Student: The target is a BetI-type transcriptional repressor C-terminal domain-containing protein, with this sequence: MVEDEDMRHWRLWLNAQDEAHRDDALAEVMNIAMMDWHATIRDVLERGLAGRTPVPADLAAAAWRVAAVMDGLAGAMLVKGSIMTVSQARALILSQLELEGLGQTQRQTSL

The starting binder is a nanobody: QWQLVESGGGLVQAGGSLRLSCTASGRTSSKDVMGWYRQTAGNEREWVAFISEKGFTRYADSVKGRFTISRDNAKNTVYLQMNSLKPEDTAVYYCARDVFDKGRGVLYLYWGQGTPVTVSS

How does it sit?

Tutor: It lies along a helical stretch of the target. Numbering each chain sequentially, not by an antibody scheme, the binder's framework residues Y37 and W47 meet target A25, while its CDR2 loop follows the target from A25 to T40. V33 in CDR1 touches target V29 and I32, and F100 and V106 in CDR3 cover target V29, M30 and A33. All structures and outcomes here are computed predictions, untested by experiment.

Student: The baseline is the best design so far, initially this one. Does the binder substitution F56G retain, exceed or fall short of its binding?

Tutor: It is predicted to fall short. The F56 ring in CDR2 rests against target I32, M35, D36 and A39. Glycine has no side chain to cover that largely nonpolar patch, which probably explains why the variant cannot be placed reliably on the target.

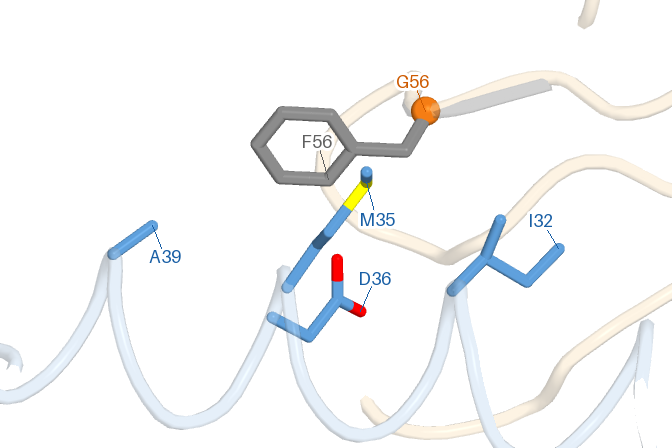
F56G, with the old side chain gray, the new residue orange, and target I32, M35, D36 and A39 blue. These views use one predicted model apiece and draw its polar contacts as dashes; the text goes by what most predictions agree on, which may be fewer bonds.

Student: Is binding enhanced by R58K?

Tutor: No, the prediction is that it is diminished. R58 in CDR2 lies against target E28 and I32 and forms a salt bridge with E28. Lysine keeps the charge, yet its pose is uncertain, suggesting that arginine's reach or its broad, hydrogen-bonding tip matters too.

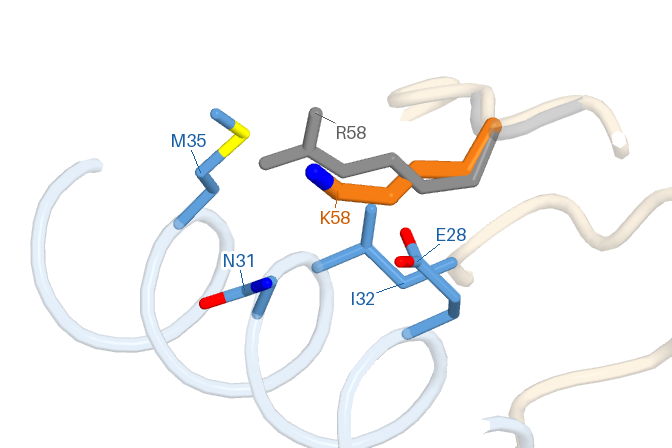
R58K beside target E28, N31, I32 and M35.

Student: With S52A, is binding tightened or loosened?

Tutor: Loosened, by the look of the prediction. S52 in CDR2 touches target I32 and hydrogen-bonds to target D36. Alanine lacks the hydroxyl, so losing that bond is the likely cost, although no dependable pose emerges to confirm it.

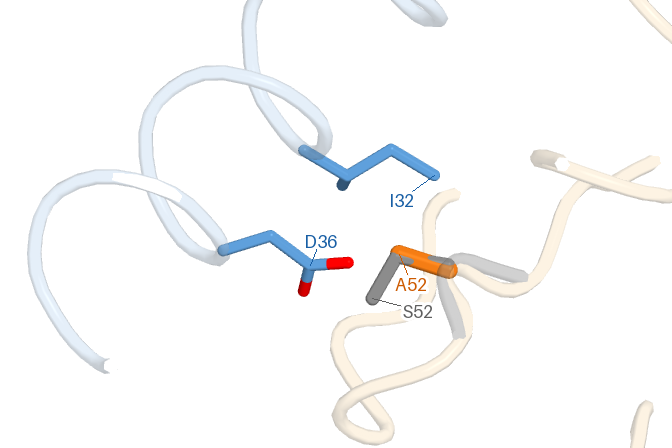
S52A with target I32 and D36.

Student: How does G105F measure up to the baseline?

Tutor: Its predicted binding falls short. G105 in CDR3 only grazes target L12, and with phenylalanine the binder's placement becomes unclear. The ring may lack room, or the loop may need a backbone shape that glycine adopts more easily.

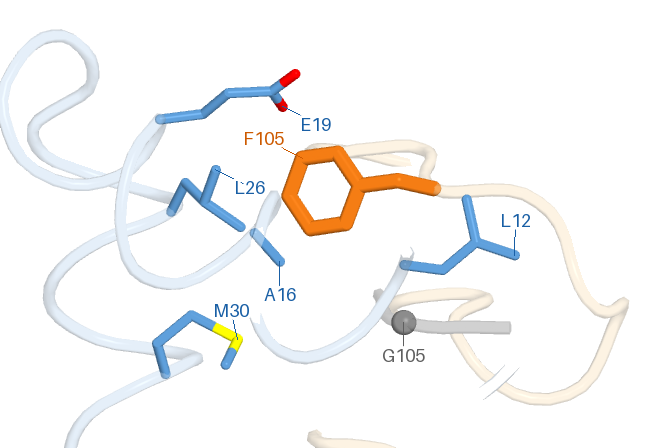
G105F near target L12, A16, E19, L26 and M30.

Student: Does I51L enhance binding?

Tutor: No, modelled binding is diminished. I51 in CDR2 hardly meets target I32, and the leucine variant has no trustworthy pose, so contacts explain little. Moving the side chain's branch point might disturb the packing that supports the loop.

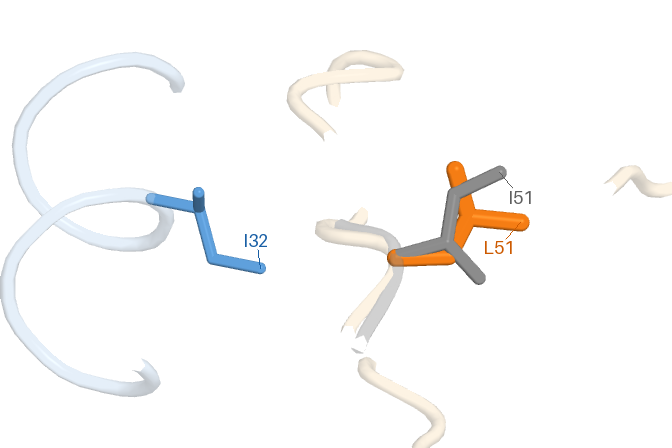
I51L with target I32.

Student: Does G105E tighten or loosen binding?

Tutor: It is expected to loosen it. Glycine's faint contact with target L12 again gives way to an uncertain pose. Since an aromatic and an acidic residue both do worse, a need for glycine's small size or flexibility is a plausible common cause.

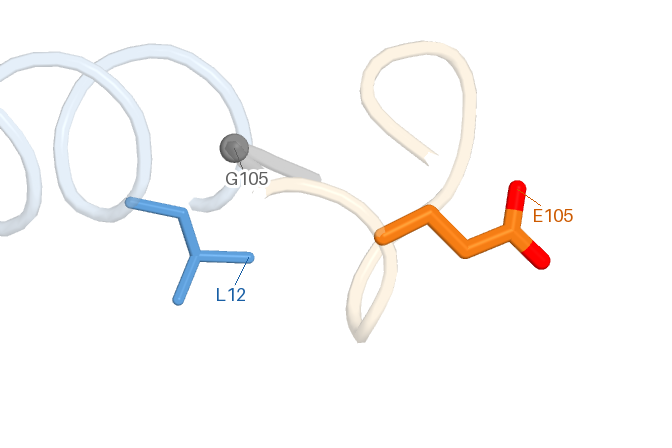
G105E with target L12.

Student: Does R58N retain the baseline's binding, exceed it or fall short?

Tutor: It falls short in the prediction, with no convincing placement. Asparagine is short and neutral, so it cannot reproduce the salt bridge to target E28 and offers less surface to target I32. Together with lysine, it suggests that this site suits arginine's combination of length, shape and charge.

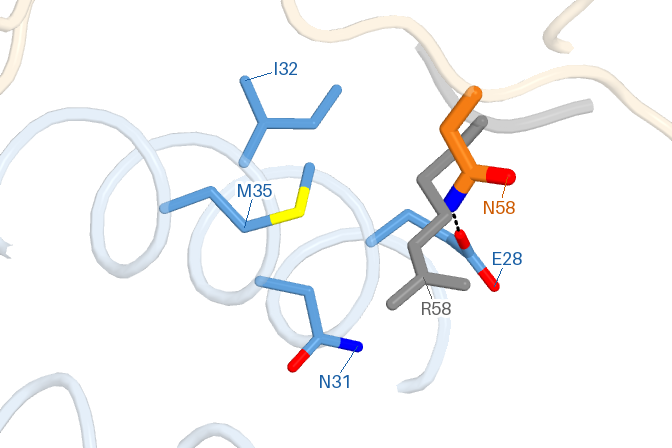
R58N beside target E28, N31, I32 and M35.

Student: Is binding enhanced by K102I?

Tutor: No, it is computed to be diminished. K102 in CDR3 only brushes target D6 and H9, and isoleucine's contacts cannot be read with confidence. A branched, nonpolar residue may suit those polar neighbours poorly, but such light contacts do not settle the cause.

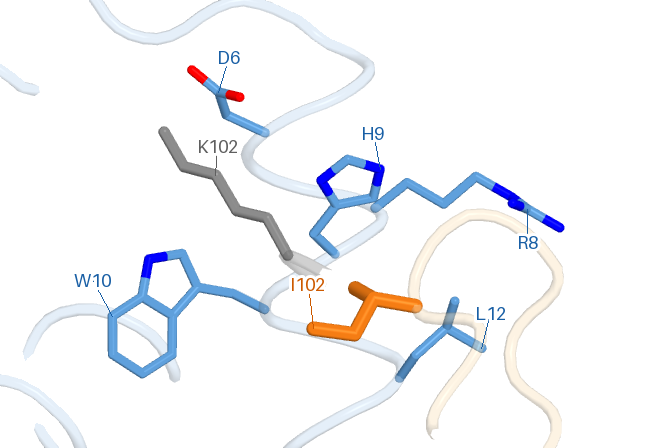
K102I near target D6, R8, H9, W10 and L12.

Student: With G103V, is binding tightened or loosened?

Tutor: Seemingly neither, as modelled. G103 in CDR3 skims target R8, and valine makes no lasting contact, so little appears to be lost or gained. The starting design remains the baseline.

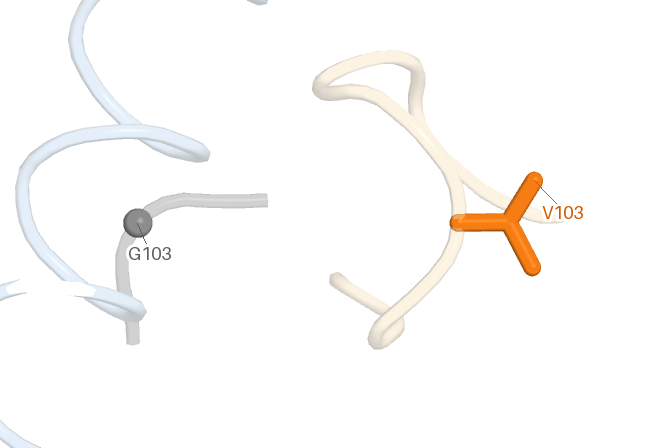
G103V, with no target residue close enough to be drawn.

Student: Where does E53Y stand against the baseline?

Tutor: Its predicted binding exceeds the baseline's. E53 in CDR2 makes a backbone hydrogen bond to target D36, but also brings its negative charge close to that aspartate. Neutral tyrosine keeps the bond and shows no added packing, so relief of repulsion is the likely benefit. E53Y is carried forward.

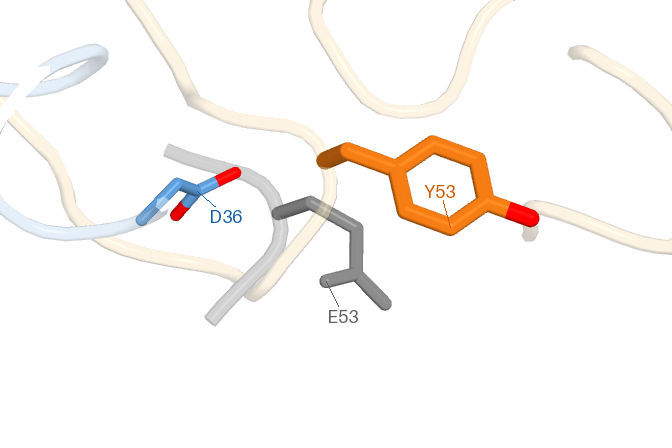
E53Y beside target D36.

Student: On that new baseline, does T57L enhance binding?

Tutor: No, predicted binding is greatly diminished. T57 in CDR2 has only a glancing contact with target I32, and the variant's pose is unresolved, so contacts do not account for the drop. Leucine might unsettle the flanking binder residues, F56 and R58.

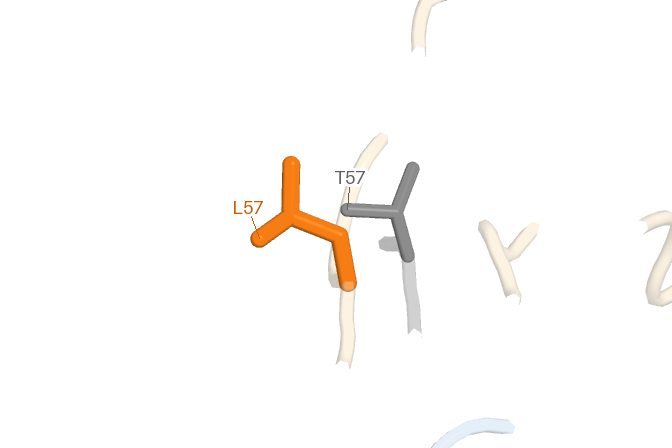
T57L, with no target residue near enough to show.

Student: Is binding tighter or looser with I51F?

Tutor: Far looser, going by the prediction. Isoleucine scarcely reaches target I32, yet phenylalanine leaves the binder without a reliable placement. Both leucine and this larger ring do worse, which hints that isoleucine's shape matters within the nanobody itself.

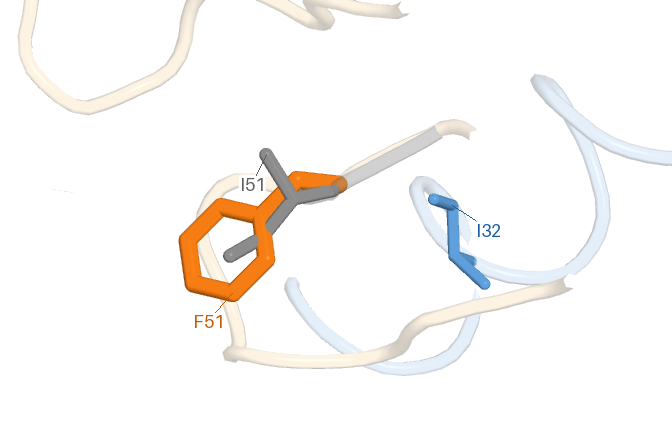
I51F with target I32.

Student: Does F50V match, exceed or fall short of the baseline?

Tutor: It is predicted to fall far short. F50 in CDR2 spreads its ring over target A25, E28 and V29. Valine is also hydrophobic but probably too short to span them, and no clear binding arrangement emerges.

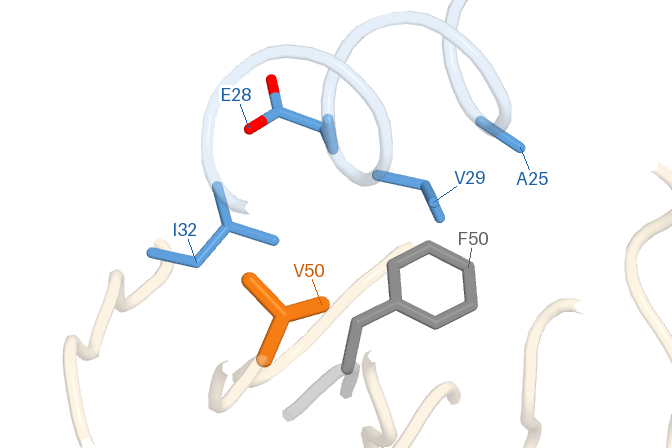
F50V facing target A25, E28, V29 and I32.

Student: Is binding enhanced by F50Y?

Tutor: No, it is sharply diminished in the model, and the pose is again doubtful. Tyrosine keeps the ring that meets target A25, E28 and V29, but adds a hydroxyl that may be crowded or buried without a partner. The two trials suggest a close fit around phenylalanine.

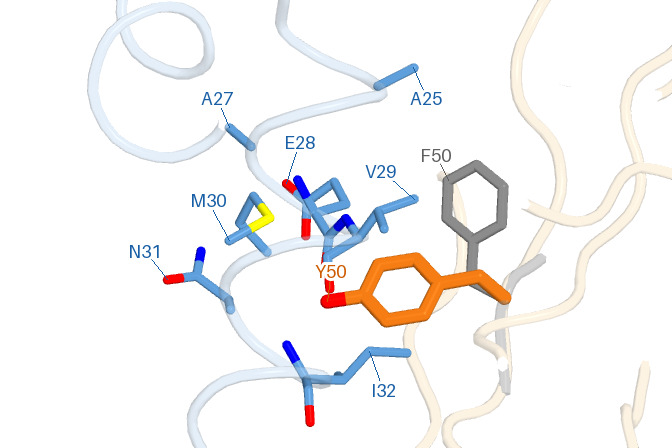
F50Y among target residues including A25, E28, V29 and I32.

Student: With K31F, is binding tightened or loosened?

Tutor: Greatly tightened, by the look of the model. K31 in CDR1 has no stable contact with the target, whereas phenylalanine nestles against target W13, V29, M30 and A33. Burying this hydrophobic patch probably drives the gain, even though binder L107 loses its contact with target L26. K31F joins E53Y in the baseline.

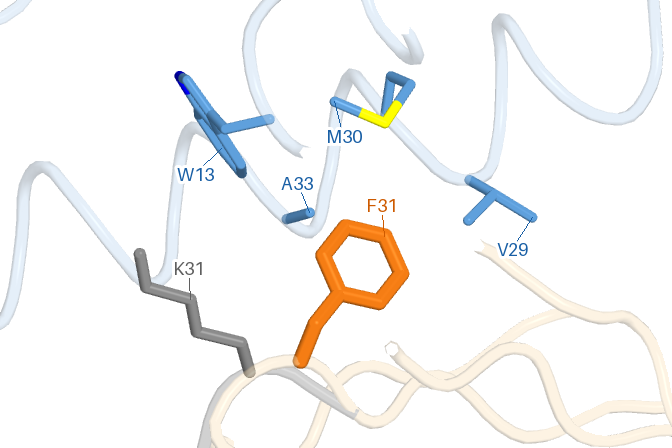
K31F with target W13, V29, M30 and A33.

Student: Does D98Y retain, exceed or fall short of that baseline's binding?

Tutor: It is predicted to exceed it. D98 in CDR3 lies against target V29, and tyrosine keeps that contact while also reaching target L26. An aromatic ring plausibly suits these nonpolar side chains better than a carboxylate, which is costly to take out of water. D98Y is kept.

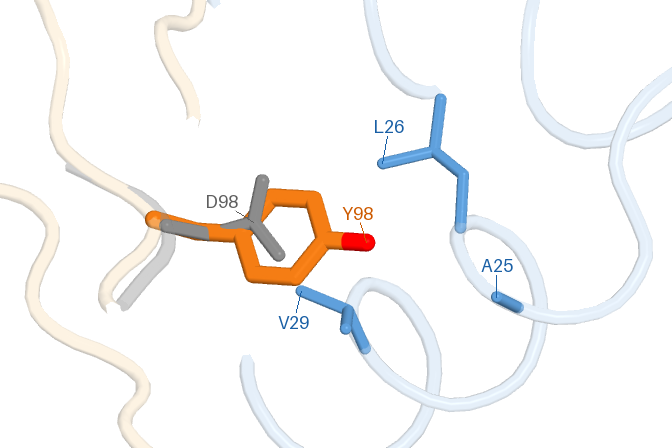
D98Y beside target A25, L26 and V29.

Student: Which design ranks highest overall?

Tutor: K31F+E53Y+D98Y, which is predicted to bind far better than the start, though its modelled interface is only moderately confident. Its sequence is: QWQLVESGGGLVQAGGSLRLSCTASGRTSSFDVMGWYRQTAGNEREWVAFISYKGFTRYADSVKGRFTISRDNAKNTVYLQMNSLKPEDTAVYYCARYVFDKGRGVLYLYWGQGTPVTVSS

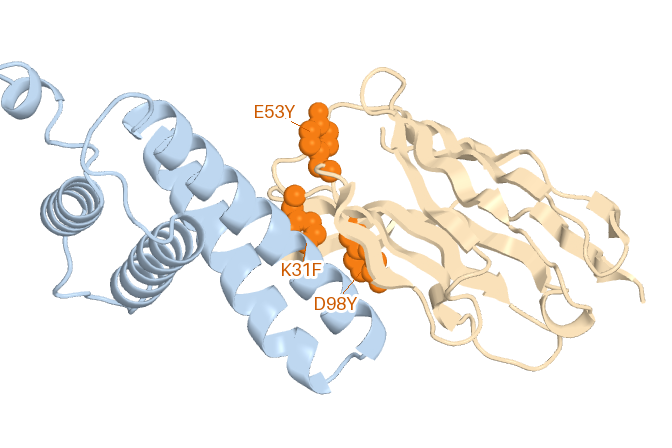
The final complex, with the target pale blue, the binder pale orange, and the side chains from K31F+E53Y+D98Y as orange spheres.

Student: What does this target want from a binder?

Tutor: The predictions favor aromatic cover for its nonpolar helical surface. Binder F31 takes the patch around target W13 and M30, binder Y98 meets target L26 and V29, binder F50 spans target A25, E28 and V29, and binder F56 covers target I32, M35 and A39. The binder's V33 and W47 add packing alongside. In the final model, binder F100 sits against target H9, L12 and W13, away from its starting partners, while binder S30 hydrogen-bonds to that histidine and binder K102 rests on it.

For the acidic residues, the predictions favor arginine at binder position 58 opposite target E28, and a serine hydroxyl at binder position 52 opposite target D36. That aspartate also takes backbone hydrogen bonds from binder Y53 and K54, and seems to prefer a neutral side chain at 53.

They argue against putting an acid beside target D36 or against target V29, shrinking binder F50 or F56, or adding a hydroxyl to F50. They also favor keeping binder I51, T57, K102 and G105: these make little contact in the starting or intermediate designs where they are changed, yet every replacement tried lowers predicted binding.